# Side-chain swaps in a nanobody against a TIGR03643 family protein

The target is a bacterial TIGR03643 family protein.

Target sequence: MKSNQLNFEDIERIIEMAWEDDIPFDAIEAQYGLKEQQVIELMRSRLKPSSFKMWRKRVSGRKTKHEKKNQT

Starting nanobody, numbered sequentially along the chain: EVQLVESGGGVVQPGGSLRLSCAASGSIPNIVTTAWYRQAPGKQRELVALITGGGITASADSVKGRFTISRVNAKDTVYLQMNSLRPEDTALYYCYMKSEVYDRDREYWGQGTLVTVSS

Folding the sequences together gives this model.
């Protein structure tokens, strides 16, 4: 689904998906049209600074967040 | 200290349009959120629309399709275009900005601009 403007339920769902270890950024892009950098910026805008730092560390250590059409 | 200044409020008939503007009096580093809130008499303040530092926008379902938040490339001004106004949109509208410097949020609020939708 693509719209000109997200509602706040969409924002909450995107944040939830971003926290999930098993949901890659490609899945968020497929559903909401947001690329990884846009999701990072959304997380920065909505999370407290300490939570954002924790999320960034968690994501950077997880291969599943960056698995796209990975054949391995 | 930096102040947010809203403008564009006024009295309008139902179905009408208004464009609210918000500008900061100085530089605010690392703006991560810009938003419009509103508060009607006797009600809690509610988030109406936001735009992130990267340009992602969102709005409340009650105004979706009628209100559009935007930002000019010069970064000094944020707008709320309000179309198809209804009496229930009557409220004091506040501009809000949040910046993040190091590990701290800084929040900025405007004084508010009154929007009255009345026949």
């Amino acid at each position: 689904m693509k719209s000109n403007q997200l509602n706040f339920e969409d924002i909450e769902r995107i944040i939830e998906m971003a926290w999930e270890d098993d949901i890659p950024f490609d899945a968020i892009e497929a559903q909401y049209g947001l690329k990884e950098q846009q999701v990072i910026e959304l997380m920065r805008s909505r999370l407290k600074p300490s939570s954002f730092k924790m999320w960034r560390k968690r994501v950077s250590g997880r291969k599943t967040k960056h698995e796209k059409k990975n054949q391995t | 200290e930096v102040q947010l200044v809203e403008s564009g409020g006024g009295v309008v008939q139902p179905g009408g349009s208004l464009r609210l503007s918000c500008a900061a009096s100085g530089s605010i580093p690392n703006i991560v959120t810009t938003a419009w809130y509103r508060q009607a008499p006797g009600k809690q303040r509610e988030l109406v629309a936001l735009i992130t530092g990267g340009g992602i926008t969102a709005s409340a379902d009650s105004v979706k399709g009628r209100f559009t938040i935007s930002r000019v490339n010069a970064k000094d001004t944020v707008y709320l275009q309000m179309n198809s106004l209804r009496p229930e949109d009557t409220a004091l509208y506040y501009c809000y900005m949040k910046s993040e410097v190091y590990d701290r949020d800084r929040e900025y609020w405007g004084q508010g601009t009154l929007v009255t939708v009345s026949s």

All structures and all gains or losses in binding described here are computed predictions, with no measurement to confirm them.

## Variant 1: G54R

Gly54, in the binder's CDR2 loop, only grazes Glu41 on a target helix. With arginine in its place, predicted binding is weaker than for the starting design. The variant has no reliably modelled pose, so contacts cannot explain the loss, but offering an opposite charge to Glu41 is evidently not enough. The starting design remains the running best.

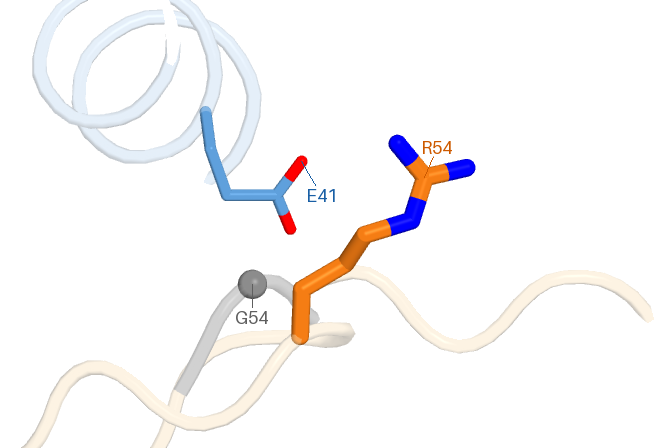
G54R beside target Glu41, with the old side chain in gray, the new one in orange and target residues in blue. In every panel, a dashed line is a polar contact in that particular model; the discussion ignores those that don't recur across predictions.

## Variant 2: A58V

This swap enlarges Ala58 of CDR2, whose methyl group rests against target Leu6, Phe8 and Ile11. The variant comes out behind in the prediction and is dropped. Valine keeps those neighbours and reaches target Asn7, while binder Val32 loses touch with target Ser45. A branched side chain may be too bulky for this hydrophobic patch, nudging the binder out of position.

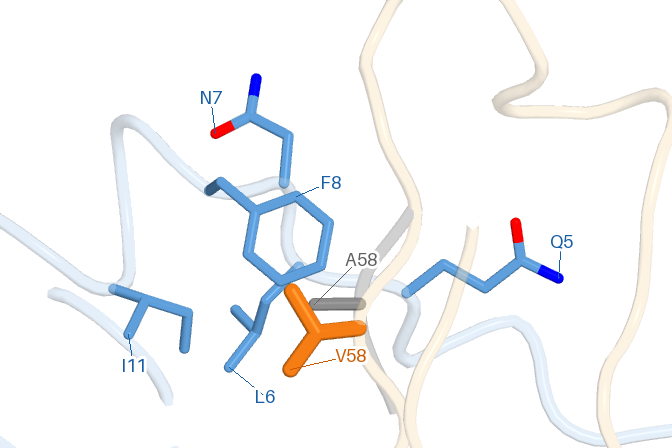
A58V among target Leu6, Asn7, Phe8 and Ile11.

## Variant 3: R104M

Arg104 in CDR3 lies at the edge of the interface, just brushing target Pro49. Replacing it with methionine is predicted to be neutral, and the running best is unchanged. Methionine makes the same marginal contact, which suggests that the positive charge contributes little and that a hydrophobic chain finds little to cover.

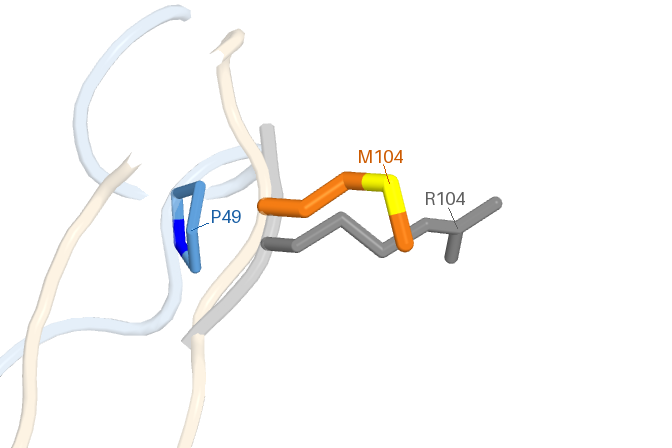
R104M near target Pro49.

## Variant 4: G54H

Histidine now replaces binder Gly54, the CDR2 residue that skims target Glu41. The modelled interaction gets weaker, so glycine stays.

His54 lies against Glu41 and hydrogen bonds to it, while binder Ile56 shifts from target Leu34 to Leu42. Since arginine also fares poorly here, the loop may depend on glycine's small size or backbone freedom. A new hydrogen bond need not repay the cost of accommodating the side chain that makes it.

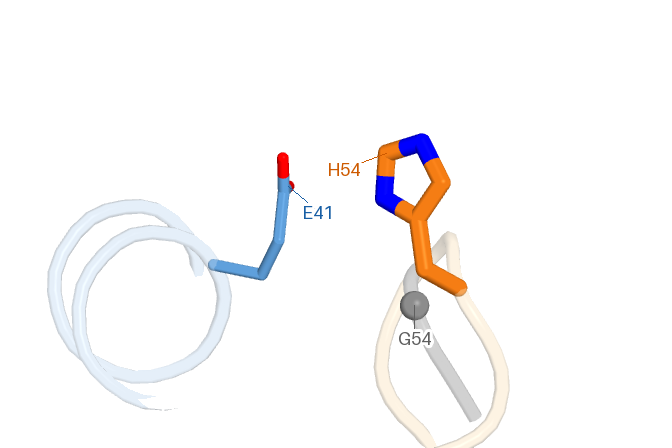
G54H beside target Glu41.

## Variant 5: R104K

Lysine preserves the positive charge of binder Arg104, which has only a glancing contact with target Pro49. Predicted binding is essentially unchanged, and the swap is not kept. Lysine scarcely reaches Pro49 either. With arginine, methionine and lysine performing alike, this position appears to matter little to the interface.

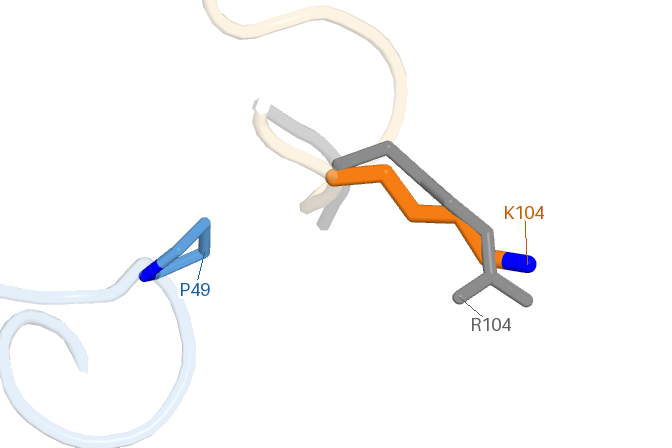
R104K near target Pro49.

## Variant 6: I56W

Ile56 of CDR2 sits against target Leu34, in a loop, and Gln38, in a helix. Exchanging it for tryptophan is predicted to be strongly deleterious, and the variant is discarded. No dependable pose emerges, so the cause is uncertain, although the broad indole ring may simply exceed the available space.

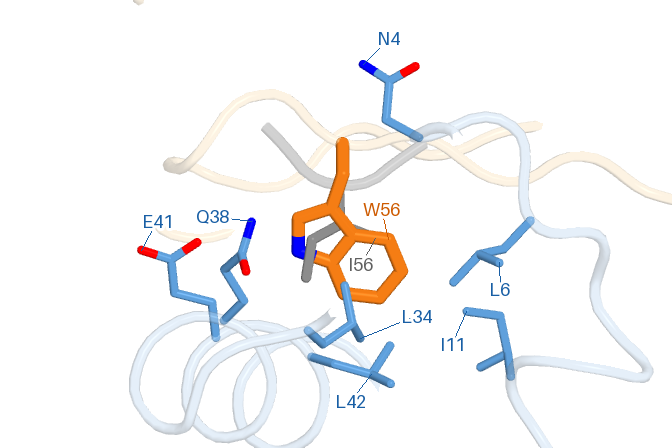
I56W with surrounding target residues, including Leu34, Gln38 and Leu42.

## Variant 7: I56V

Valine shortens binder Ile56 by one carbon where it meets target Leu34 and Gln38. Predicted binding is stronger, and this variant becomes the running best.

Val56 touches the same target residues, so the contacts alone do not explain the gain. One possibility is that valine preserves the branched, hydrophobic character of isoleucine while fitting a tight space more easily, which would agree with the tryptophan result.

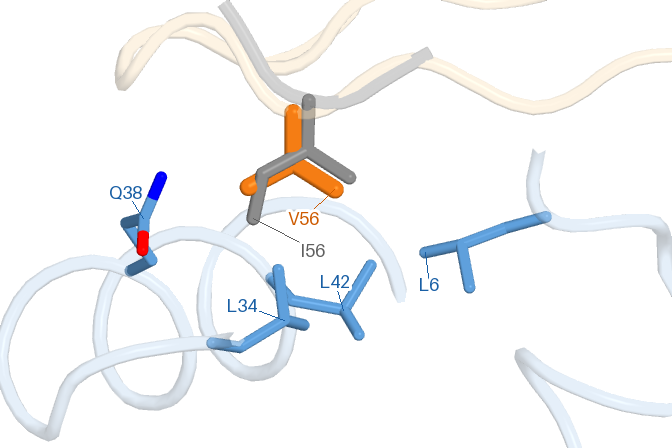
I56V with target Leu6, Leu34, Gln38 and Leu42.

## Variant 8: T57I and A58I

Adjacent CDR2 residues both become isoleucine: Thr57, which hardly contacts target Leu6, and Ala58, which nestles against target Leu6, Phe8 and Ile11. The pair comes out far behind the running best in the prediction, and neither swap is kept. The binder cannot be placed with confidence. Crowding at position 58 would fit the A58V result, but the effects of these swaps cannot be separated.

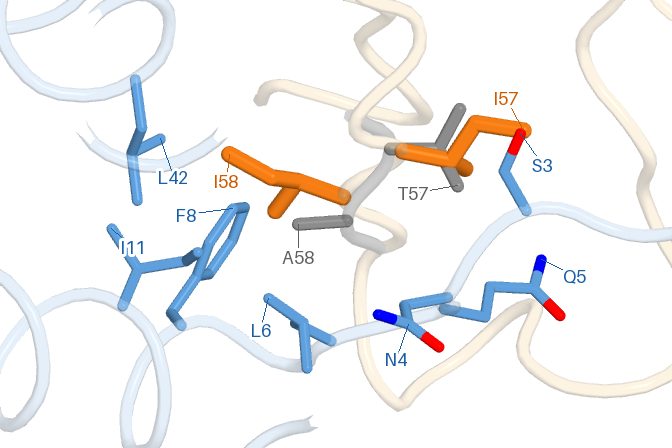
T57I and A58I near target Leu6, Phe8 and Ile11.

## Variant 9: T33E

In the running best, Thr33 of CDR1 hydrogen bonds to both the backbone and the side chain of target Ser45. Glutamate here is predicted to be beneficial, and T33E is carried forward alongside I56V.

Glu33 gives up the backbone bond but still hydrogen bonds to Ser45. It also lies against target Arg46 and forms a salt bridge with it. The likely advantage is a side chain with both the reach and the negative charge to engage this helical arginine.

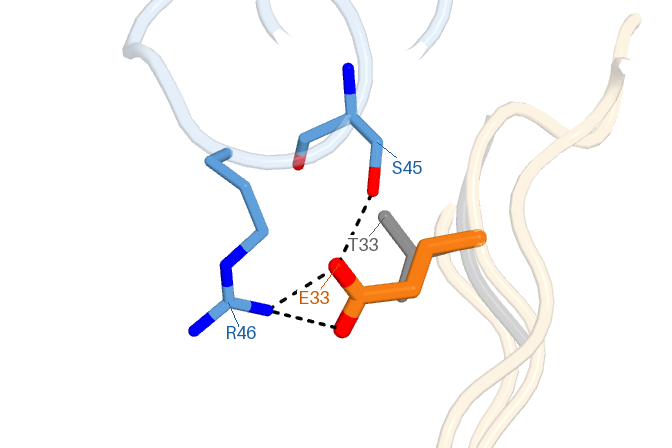
T33E with target Ser45 and Arg46.

## Variant 10: V32I

Val32 of CDR1, which leans on target Arg44 and Ser45, grows by one carbon to isoleucine. The swap is predicted to be harmless but brings no gain, so valine stays. Ile32 touches Arg44 but not Ser45, and binder Glu100 loses its contact with target Pro49. These particular packing contacts may therefore count for little.

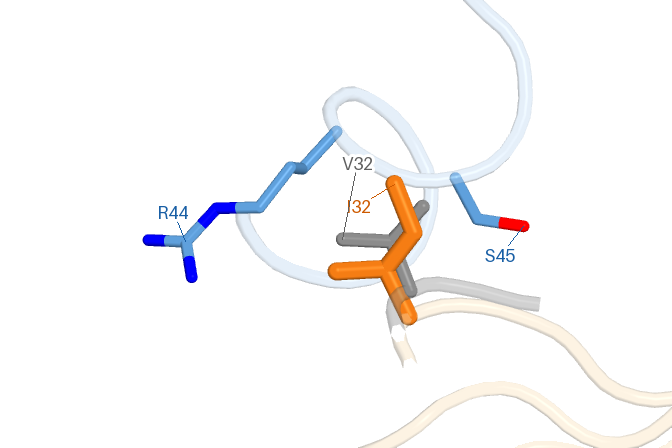
V32I with target Arg44 and Ser45.

## Variant 11: D103Q

Asp103 in CDR3 rests against target Lys53 and forms a salt bridge with it. With uncharged glutamine, the variant comes out about level in the prediction, leaving the running best as it is. Gln103 only skirts Lys53 and target Pro49. The lost salt bridge seems to be worth little, perhaps because water competes effectively for these charges.

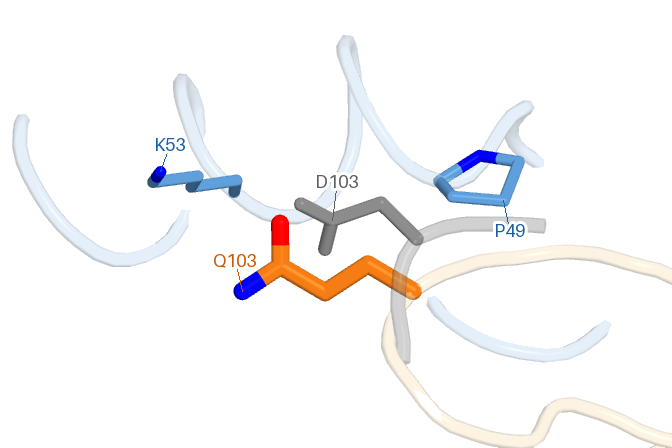
D103Q near target Pro49 and Lys53.

## Variant 12: T52Q and V56Y

Both swaps enlarge CDR2 residues. Thr52 contacts target Leu42 and Ser45, and Val56 contacts target Leu34 and Gln38. The modelled interaction gets much weaker, and the pair is rejected. There is no trustworthy pose to inspect. An aromatic ring at position 56 recalls I56W and may again cause crowding, but Gln52 could also contribute.

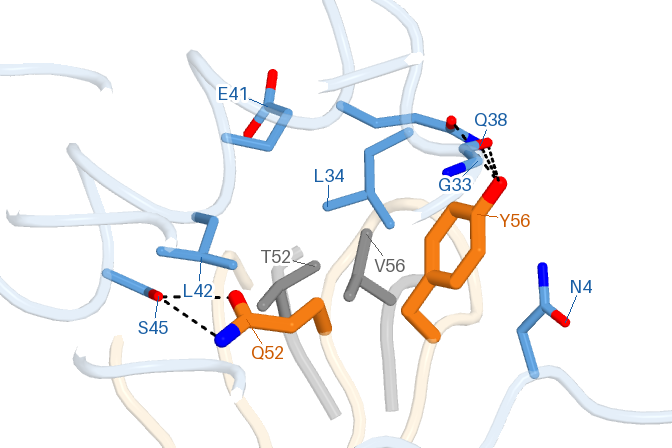
T52Q and V56Y with target Leu34, Gln38, Leu42 and Ser45.

## Variant 13: A58L

Leucine replaces binder Ala58 against the hydrophobic side chains of target Leu6, Phe8 and Ile11. Predicted binding is far weaker, so alanine is retained. Leu58 still meets Leu6 and Ile11 but loses Phe8. Although leucine matches the chemistry of the patch, its length probably prevents the close approach that alanine allows.

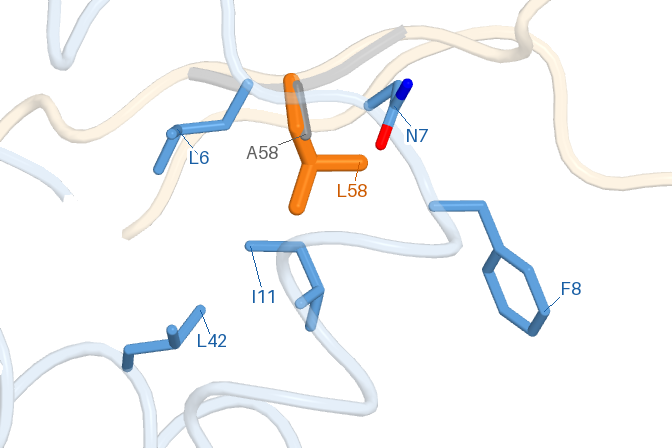
A58L among target Leu6, Phe8, Ile11 and Leu42.

## Variant 14: S59R and E100D

Ser59 of CDR2 shares a backbone-to-backbone hydrogen bond with target Leu6. Glu100 of CDR3 forms a salt bridge with target Arg44 and touches Pro49. Changing them to arginine and aspartate, respectively, is predicted to be helpful, and both swaps join the running best.

Arg59 keeps the backbone pairing, adds a hydrogen bond to the Leu6 backbone and lies along target Gln5. The shorter Asp100 leaves Pro49 and settles against Arg44, preserving the salt bridge. Binder Asp105 now also pairs with Arg44, while binder Val32 loses its contact with target Ser45. The gain could come from a better hold on the target's N-terminal loop, from the acidic cluster around Arg44, or from both.

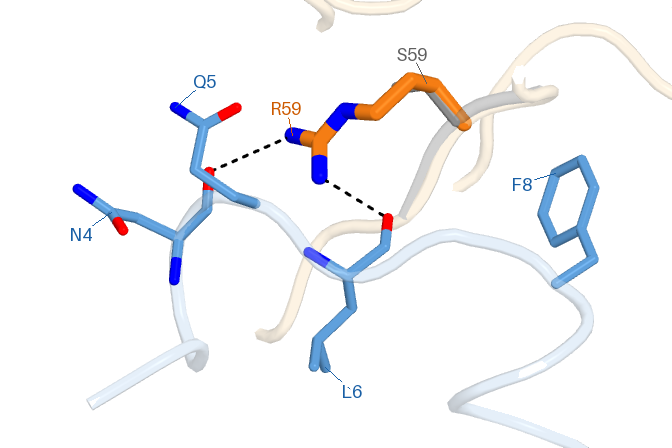
S59R with target Asn4, Gln5, Leu6 and Phe8.

## Variant 15: T52S and D105Y

Serine removes a methyl group from binder Thr52, which touches target Leu42 and Ser45. Tyrosine replaces Asp105 of CDR3, which pairs with target Arg44 and rests on Pro49. Together the swaps are predicted to be harmful, and they are set aside.

Ser52 retains only Leu42, and Tyr105 keeps Pro49 without the salt bridge. Binder Asp100 also loses its packing against Arg44, although binder Glu33 gains packing against Ser45. Weaker engagement of Arg44 is a plausible cause, but the missing methyl group may matter too.

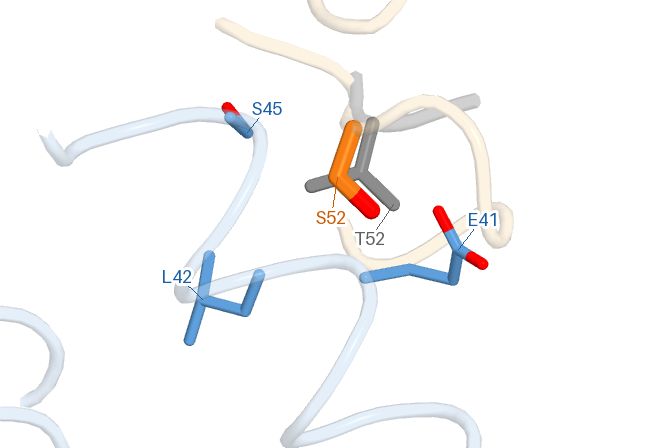
T52S with target Glu41, Leu42 and Ser45.

## Variant 16: V32Y and V56H

Aromatic side chains replace binder Val32, which contacts target Arg44, and binder Val56, which contacts target Leu34 and Gln38. In the prediction this variant falls far behind the running best and is not kept. Its binding geometry is too uncertain to interpret. Histidine fits the pattern of poor results with rings at position 56, though Tyr32 may share the responsibility.

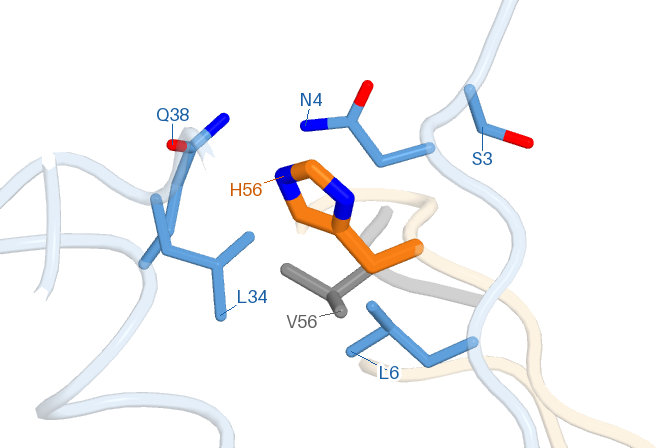
V56H near target Leu6, Leu34 and Gln38.

## Variant 17: R59S and D105Y

Binder Arg59, which lies along target Gln5 and bonds to the Leu6 backbone, reverts to serine. Binder Asp105, the partner of target Arg44 and Pro49, becomes tyrosine. Predicted binding is much weaker, and the running best stands.

Ser59 keeps only the backbone pairing with Leu6, and Tyr105 keeps only Pro49, while binder Val32 regains target Ser45. The loss exceeds that of variant 15, which shares D105Y. This suggests that Arg59 makes a contribution of its own, although neither swap is tested alone.

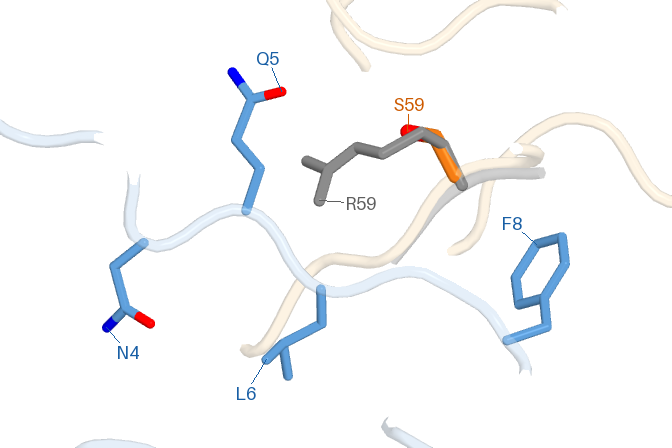
R59S with target Asn4, Gln5, Leu6 and Phe8.

## Variant 18: A58Y

Tyrosine puts a phenol ring where binder Ala58 meets target Leu6, Phe8 and Ile11. The swap is predicted to be highly deleterious and is discarded.

Tyr58 keeps those contacts, touches target Asn7 and hydrogen bonds to target Arg46. Elsewhere, however, binder Glu33 no longer packs against Arg46, and binder Leu50 parts from Phe8. The ring appears to make its contacts at its neighbours' expense, consistent with the poor showing of every larger residue tried here.

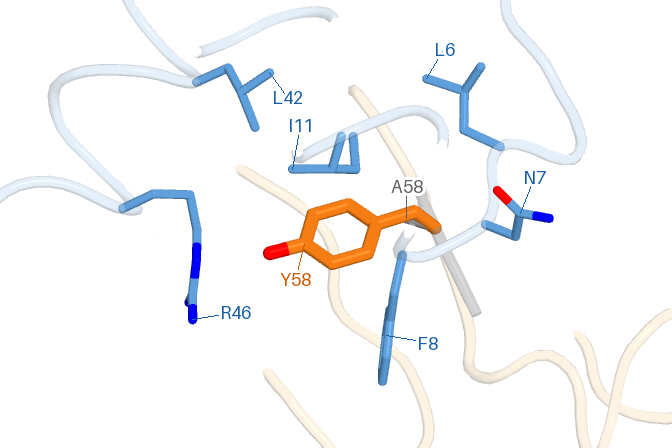
A58Y with target Leu6, Asn7, Phe8, Ile11 and Arg46.

## The final design

The best design overall is variant 14, which carries T33E, I56V, S59R and E100D. Its interface is modelled with confidence, and its predicted binding is far stronger than that of the starting nanobody.

Final sequence: EVQLVESGGGVVQPGGSLRLSCAASGSIPNIVETAWYRQAPGKQRELVALITGGGVTARADSVKGRFTISRVNAKDTVYLQMNSLRPEDTALYYCYMKSDVYDRDREYWGQGTLVTVSS

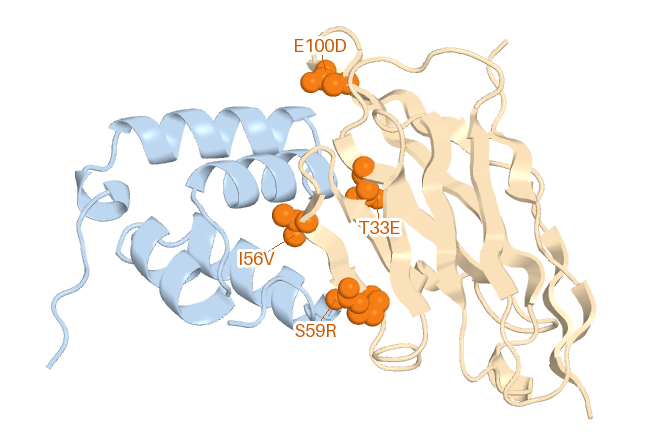
The final complex, with the target in pale blue, the binder in pale orange and the side chains that differ from the start as orange spheres.

## What this target wants from a binder

The predictions favor compact side chains where CDR2 meets the target's hydrophobic surface. Alanine suits binder position 58, against target Leu6, Phe8 and Ile11, while binder Leu47, Leu50 and Ala60 also gather around Phe8. Valine is preferred at position 56, against target Leu34 and Gln38, and glycine at position 54. Binder Thr52 covers target Leu42 and Ser45, though its replacements are tested only in pairs.

Around this core, the predictions favor acidic residues facing the target's helical arginines: Glu33 for Arg46, and Asp100 with Asp105 for Arg44. They also favor binder Arg59 along target Gln5 and Leu6. Of these, only Glu33 is supported by a single swap, and the rest by combined ones. Binder position 104 tolerates both alternatives tried, and V32I and D103Q make little predicted difference.

The main things to avoid are added bulk at binder positions 54, 56 and 58 and, less certainly, loss of the acid at position 105. At the tight CDR2 sites, a small residue is predicted to serve better than a large one, even when the large one makes new contacts.